Side-chain choices in a minibinder against a Pseudomonas phage-related protein

The target is a phage-related protein from Pseudomonas, or possibly one domain of it, with this sequence: MSHDENRKTRTRFIAKEIVFCPGAEKELKALPEAHQISFMHNLNLVANGMDPTLGIDHLESAGAGVIELKINGKPAFRCIYYNKLPGKVVVVHATPKTTNGSDPKILKLVKLRLKAYLSKP

Its site is mostly helical, running from E25 and K29 through E33, I37 and H41 to N48. The target's strand residues I18 and F20 and loop residues F13 and M50 also line it.

The starting design is a minibinder of 70 residues: SEEEEYRQADIEAFAKGEELATKGRIPTKEEVALLEKWAERFKGRLPIPGNVRMLIDFLETEIERGKAAF

Modelled complex:
């Protein structure tokens, strides 16, 4: 019991797996290299149960646990992930952003991709 | 623990990669040695997580940039 329980507890404390919705990895790789690394660093922090260092927004209209990492600038950049699956951080979308405030096209795509991802077995 | 050491090494390597990528500076000779150590350690870790593989590719590019300045 205690050996088995201790092994499970210690060996199961591992980082979440970073996974990508279809299309999201290609979108991330299309960003400037510095932003790719910044987003991947922050996703790694999140996967390890740590807070990101980039600014964030909660995209509540897309659902609880849907979070947007922000890189400011002209253009600005966004990376949206979902963090309510056990063991996984799901990267949903990455994109330049030129609009202020919420972007209906981004929200629509995020909702569509997340619904499709979560409906799989 | 070993798992905590891997986690800390990953965090440090991503943070250094971010610094180099955003500032655009050439890695120093000391930094190249560190990047080589990280890349070797990560490649010996199987399976290699996808985010770590992206980092390895970047680190190898930076290692070459630094060595060219020696």
């Amino acid at each position: 019991m205690s050996h088995d329980e201790n092994r499970k507890t210690r060996t199961r404390f591992i980082a979440k797996e970073i996974v990508f919705c279809p299309g999201a990895e290609k979108e991330l790789k299309a960003l400037p290299e510095a932003h790719q690394i910044s987003f991947m660093h922050n996703l790694n922090l999140v996967a390890n149960g740590m807070d990101p260092t980039l600014g964030i927004d909660h995209l509540e209209s897309a659902g609880a646990g849907v979070i947007e990492l922000k890189i400011n600038g002209k253009p600005a950049f966004r990376c949206i992930y979902y963090n309510k699956l056990p063991g996984k951080v799901v990267v949903v979308h990455a994109t330049p952003k030129t609009t202020n405030g919420s972007d209906p096209k981004i929200l629509k795509l995020v909702k569509l991709r997340l619904k499709a991802y979560l409906s799989k077995p | 623990s070993e798992e905590e050491e891997y986690r800390q090494a990953d965090i440090e390597a991503f943070a250094k990669g971010e610094e180099l990528a955003t500032k655009g500076r050439i890695p120093t000779k000391e930094e190249v040695a560190l990047l080589e150590k990280w890349a070797e350690r990560f490649k010996g870790r199987l399976p290699i997580p996808g985010n770590v593989r992206m980092l390895i590719d970047f680190l190898e590019t930076e290692i070459e940039r630094g060595k060219a300045a020696f």

Binder helix 1 meets the target through R7, F14, E18 and A21, and helix 3 through N51, M54 and F58. All structures and binding outcomes here are computed predictions, and none is measured in a laboratory. Mutations are always in the binder, and each variant is built from and compared with the reference, the best design so far.

Problem. The first variant is I11Y+E18T+M54F. In helix 1, I11 grazes target H41, N44, L45 and M50, while E18 rests against and hydrogen-bonds to target S38. In helix 3, M54 lies against target K29 and M40. How does predicted binding respond?

Solution. Predicted binding is greatly reduced, and the binder has no reliable placement. The aromatic rings may crowd the interface, and threonine may be too short to replace glutamate, but the effects cannot be separated here. The start remains the reference.

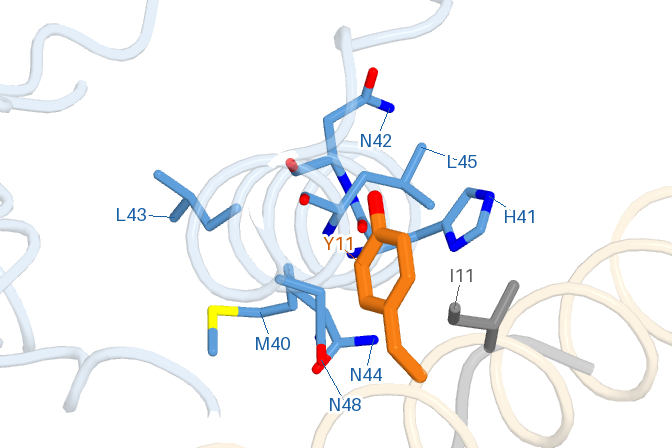
I11Y is overlaid on the reference pose, with the old side chain gray, the new one orange, and target M40, H41, N44, L45 and N48 blue. Each close-up shows one of several predicted models, with close polar atoms joined by dashes; a bond that most other predictions lack is treated as absent in the text.

Problem. R7Q+F14Y+A21G changes helix 1. R7 contacts target F13 and hydrogen-bonds to target N48, F14 nestles against target M40, H41 and N44, and A21 meets target A34 and I37. What happens?

Solution. Predicted binding is sharply reduced, with no dependable bound arrangement. The lost charge, the added hydroxyl or the flexibility of glycine could each contribute. The variant is dropped.

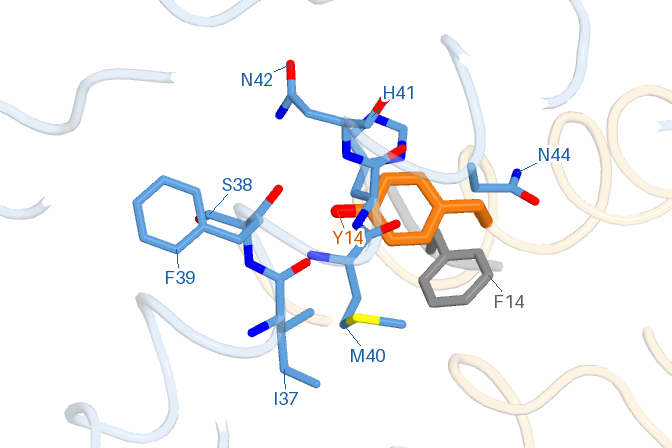
F14Y is overlaid on the reference pose near target I37, M40, H41 and N44.

Problem. E62F replaces a helix 3 glutamate that has no consistent target contact. What does a phenylalanine do here?

Solution. It improves predicted binding, and the variant becomes the reference. F62 only brushes target E33, but binder R65 gains a salt bridge to that residue, and binder F58 gains packing against target Q36 and M40. Binder R7 loses its packing against target N48. Removing a negative charge near target E33 plausibly lets helix 3 settle more favorably, though the ring may also help.

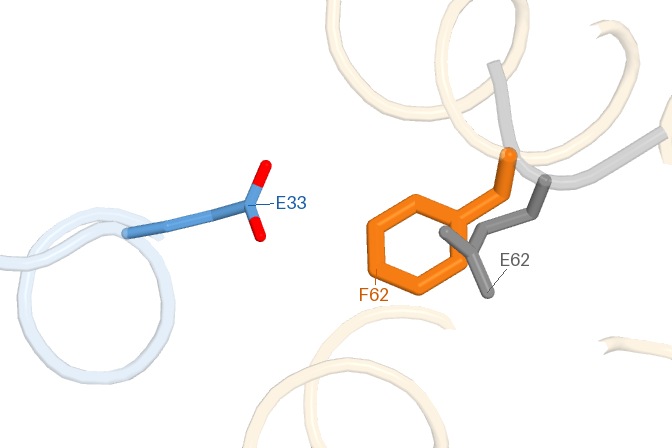
E62F is shown beside target E33.

Problem. E18T alone shortens the helix 1 side chain that touches and hydrogen-bonds to target S38. How does it fare?

Solution. Predicted binding is reduced, so E18 stays. T18 still touches target S38 but loses the hydrogen bond. That loss, or threonine's poorer fit to a helix, may outweigh the gains elsewhere: binder N51 hydrogen-bonds to target N44, and binder M54 meets target F20.

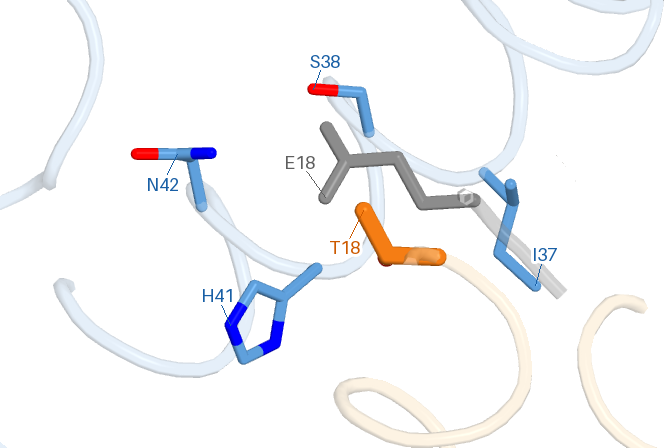
E18T is shown with target I37, S38, H41 and N42.

Problem. G50I puts a branched hydrophobic side chain in helix 3, where glycine scarcely reaches target F20. What is the effect?

Solution. The mutation greatly reduces predicted binding and is not kept. Isoleucine beside an aromatic ring is chemically reasonable, but this variant has no trustworthy pose, so there are no contacts to explain the result.

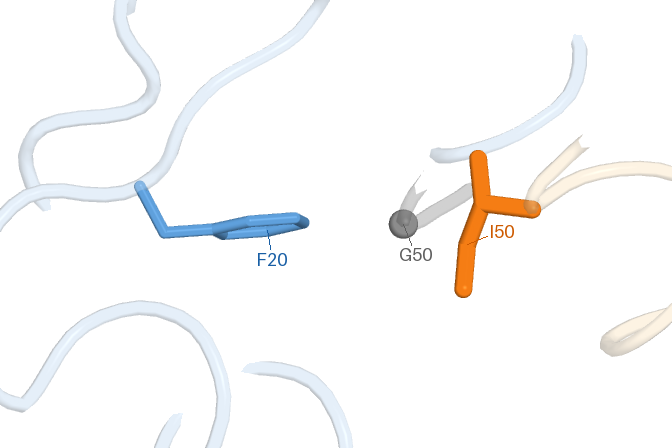
G50I is overlaid on the reference pose beside target F20.

Problem. R65E reverses the charge of the helix 3 residue that forms a salt bridge with target E33. What follows?

Solution. Predicted binding is strongly reduced, and the binder's placement becomes uncertain. The likely cause is that attraction to target E33 turns into repulsion between carboxylates. R65 stays.

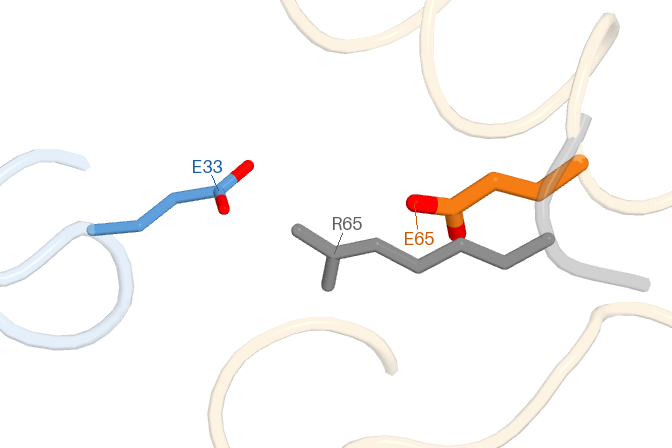
R65E is shown with target E33.

Problem. In G50I+T61K+F70Q, the helix 3 residues G50 and T61 lightly touch target F20 and E33, respectively. F70, in the terminal loop, has no lasting target contact. How does the combination compare?

Solution. Predicted binding is greatly improved, and all three mutations enter the reference. I50 packs against target F20, K61 only skims target E33, and Q70 makes no regular contact. Binder R7 regains packing against target N48, and binder N51 hydrogen-bonds to target N44. Binder R53 loses a salt bridge to target E25, while binder M54 and F58 lose packing against target L28 and E33, respectively.

Since G50I alone is unfavorable, its effect evidently depends on context. A positive charge near target E33 might steady a pose in which isoleucine fits, but no single mutation can take the credit.

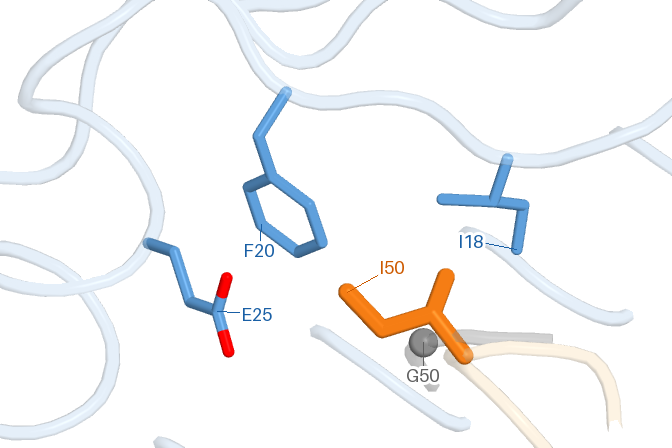
G50I is shown with target I18, F20 and E25.

Problem. G17Y adds a large ring in helix 1, where glycine just reaches target I37. What does this do?

Solution. Predicted binding is heavily reduced, and no convincing complex emerges. The helix probably passes too close to target I37 to admit a tyrosine. G17 stays.

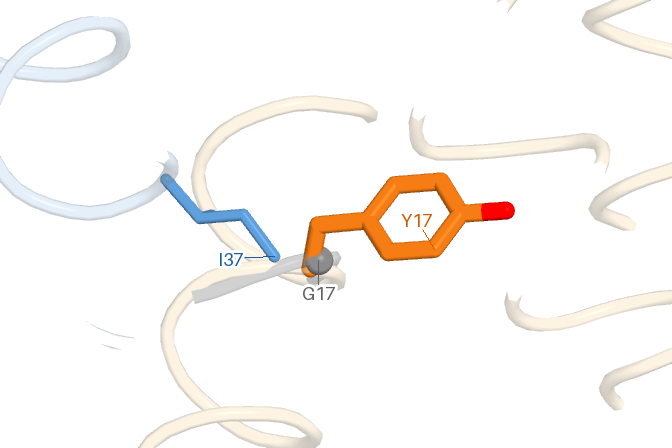
G17Y is shown beside target I37.

Problem. G44A adds a methyl group in binder helix 2, at a position without sustained target contact. What is the outcome?

Solution. Predicted binding is essentially unchanged, and the reference keeps glycine. Alanine does not engage the target either, which probably explains why it matters so little.

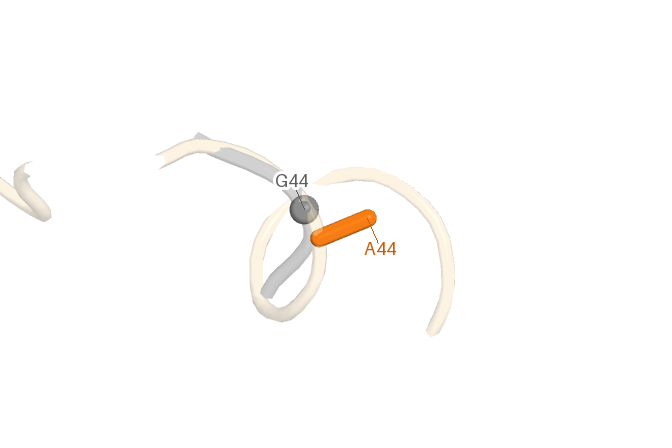
G44A is shown with no target residue close enough to draw.

Problem. Consider I11N+T22S+L59I. In helix 1, I11 now rests on target N48, and T22 grazes target A34 and S38. L59 in helix 3 has no regular target contact. How does the variant fare?

Solution. Its predicted binding is greatly reduced, and it is set aside. N11 hydrogen-bonds to target N44, S22 brushes target A34, and I59 remains off the interface. Binder I50, M54 and F58 gain packing against target I18, L28 and E33, respectively. The new hydrogen bond may not repay the loss of a hydrophobic side chain at position 11, though the other mutations could also disturb the binder's helices.

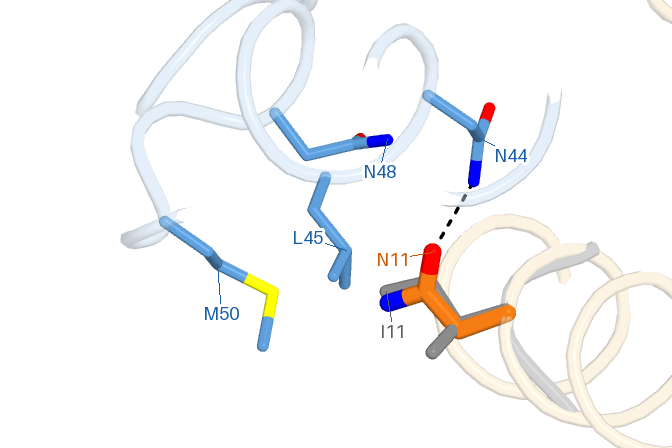
I11N is shown with target N44, L45, N48 and M50.

Problem. A15P replaces a helix 1 alanine that lightly touches target H41. What happens?

Solution. Predicted binding is sharply reduced, so A15 stays. P15 packs against target H41, and binder E18 gains a hydrogen bond to the same histidine, so the contacts do not explain the loss. Proline lacks the backbone amide hydrogen that a helix uses and probably strains helix 1.

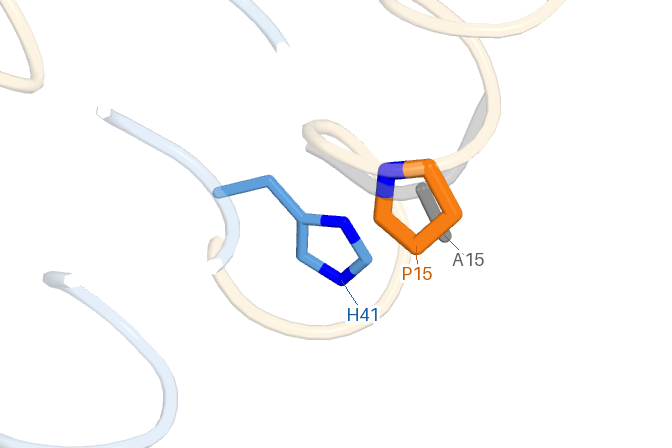
A15P is shown beside target H41.

Problem. E18H+G44K+P49A changes the hydrogen-bond partner of target S38, along with a helix 2 glycine and a loop proline that have no stable target contacts. What is the result?

Solution. The combination greatly reduces predicted binding and is discarded. H18 keeps both the packing and the hydrogen bond with target S38, and binder F58 gains contact with target E33. The cause is not evident from these contacts. Added positive charge or a loop loosened by losing proline might be responsible.

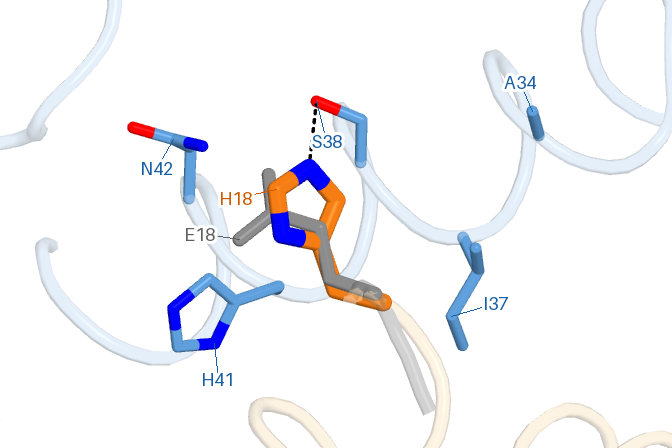
E18H is shown with target A34, I37, S38, H41 and N42.

Problem. E18K reverses the charge of the helix 1 glutamate that hydrogen-bonds to target S38. How does lysine compare?

Solution. With lysine, predicted binding is reduced, and the reference stands. K18 lies against target S38 without hydrogen-bonding, while binder F14 and F58 gain packing against target I37 and E33, respectively. As with threonine, losing the carboxylate and its hydrogen bond seems to cost more than the extra contacts return.

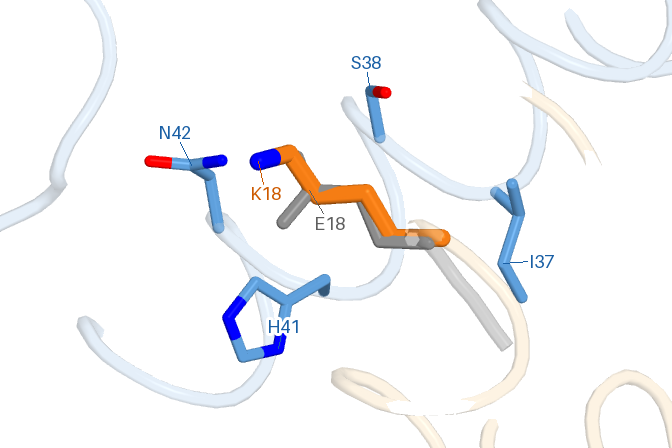
E18K is shown with target I37, S38, H41 and N42.

Problem. I11Y, now alone, enlarges the helix 1 residue resting on target N48. What follows?

Solution. Predicted binding is strongly reduced, and I11 stays. Y11 packs against target H41 and L45 instead of N48. This suggests that the spot suits a compact aliphatic side chain better than a long ring with a polar tip.

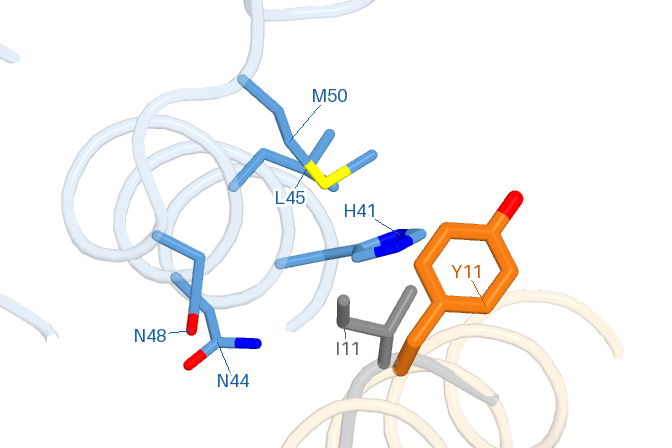
I11Y is shown with target H41, N44, L45, N48 and M50.

Problem. I11T+A15E+E18Q alters helix 1, where I11 meets target N48, A15 skims target H41, and E18 hydrogen-bonds to target S38. What is the net effect?

Solution. Predicted binding is reduced, and none of these mutations is kept. T11 hydrogen-bonds to target N44, E15 lies against target H41, and Q18 retains the bond to target S38 while also touching target I37. Binder R7 gains a hydrogen bond to the backbone of target F13. Polar groups must shed water to make such contacts, which may cancel the benefit, but the individual effects are unresolved.

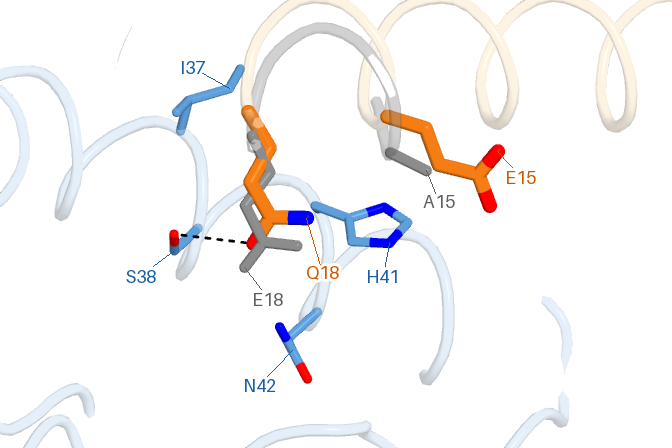
E18Q and A15E are shown with target I37, S38, H41 and N42.

Problem. F14H puts a smaller, more polar ring in helix 1, where phenylalanine sits against target M40, H41 and N44. How does it compare?

Solution. Histidine reduces predicted binding, so F14 stays. H14 still touches target H41 and N44 and adds a hydrogen bond to the latter, but loses target M40. Binder E18, A21 and M54 gain packing against target H41, I37 and L28, respectively, while binder F58 loses target Q36. Hydrophobic contact with the methionine appears more valuable than the new bond.

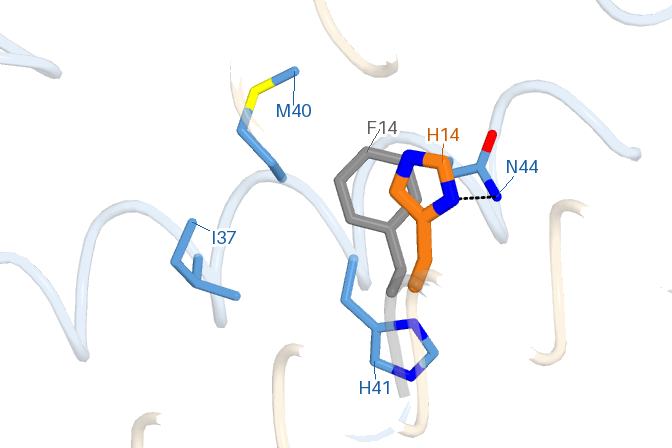
F14H is shown with target I37, M40, H41 and N44.

Problem. D10V exchanges a helix 1 aspartate, which grazes target N44, for a small hydrophobic residue. What happens?

Solution. Predicted binding is improved, and D10V joins the reference. V10 also only grazes target N44, but neighboring binder I11 gains packing against target L45, while binder R7 loses its packing against target N48. The benefit may be indirect, with removal of a charge at the interface edge letting I11 seat better.

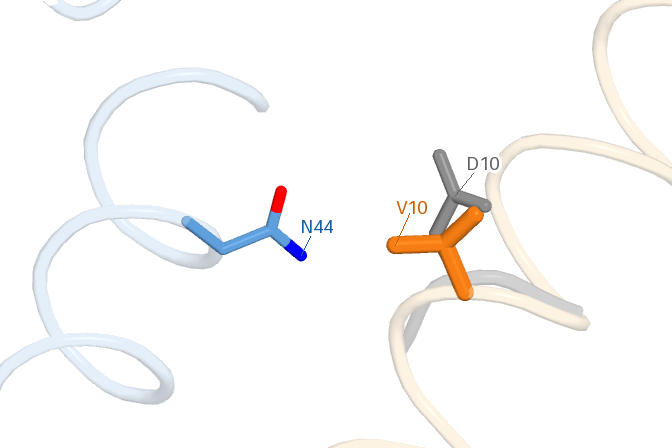
D10V is shown beside target N44.

Problem. K61R swaps one positive side chain for another in helix 3, where lysine only skims target E33. What does arginine do?

Solution. It leaves predicted binding about unchanged, and the reference keeps K61. R61 does form a salt bridge with target E33. That glutamate already pairs with binder R65, so another partner may add little.

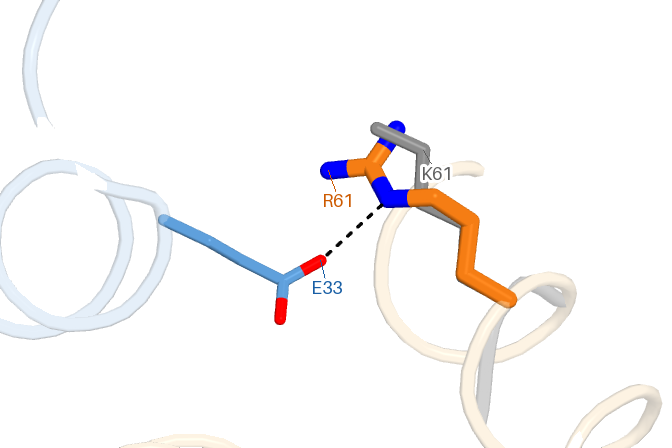
K61R is shown with target E33.

Problem. A21G removes the helix 1 methyl group that rests against target A34. What is the effect?

Solution. Predicted binding is practically unchanged, and the reference keeps A21. G21 makes only faint contact with target A34, and binder I11 loses its packing against target L45. Neither contact seems decisive in this setting.

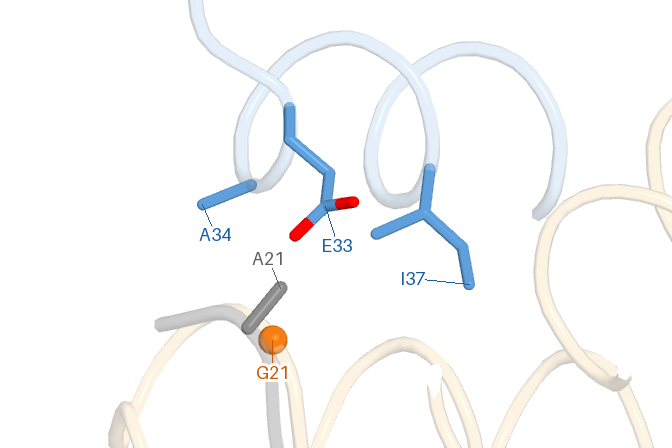
A21G is shown with target E33, A34 and I37.

The best design overall carries D10V+G50I+T61K+E62F+F70Q, and its predicted binding is greatly improved over the start, with a confidently modelled interface.

Its sequence is: SEEEEYRQAVIEAFAKGEELATKGRIPTKEEVALLEKWAERFKGRLPIPINVRMLIDFLEKFIERGKAAQ

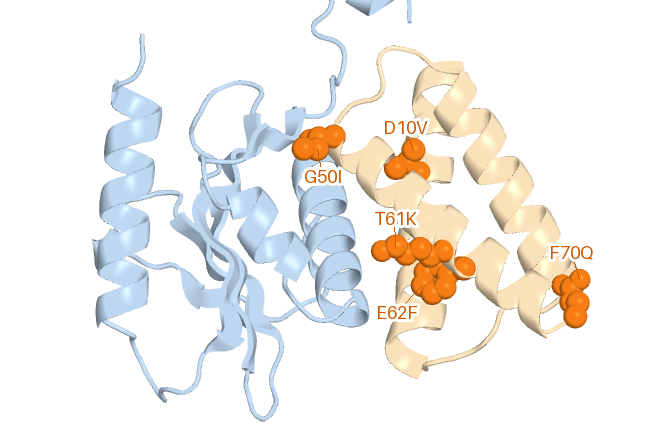
The whole final complex shows the target in pale blue and the binder in pale orange, with side chains that differ from the start as orange spheres.

Against this target, the predictions favor hydrophobic packing from two helices, supported by specific polar contacts. On binder helix 1, they favor isoleucine at 11 against target L45 and N48, phenylalanine at 14 against target M40, H41 and N44, and glutamate at 18 bonded to target S38. Valine is preferred to aspartate at 10. Binder R7 reaches target F13 and N48, though it is never varied alone.

On binder helix 3, the predictions favor arginine at 65 paired with target E33, and phenylalanine over glutamate at 62. Isoleucine at 50 covers target F20, but is favored here only alongside T61K+F70Q. The rest of the modelled interface places binder N51 at target I18 and N44, binder M54 at target K29 and M40, and binder F58 at target Q36 and I37.

The predictions tolerate glycine at binder position 21, alanine at 44 and arginine at 61. They disfavor tyrosine at 11 or 17, histidine at 14, proline at 15, threonine or lysine at 18, and acidic side chains facing target E33. Extra contacts alone are a poor guide to predicted binding, because they can come at the cost of charge matching, hydrophobic fit or a regular helix.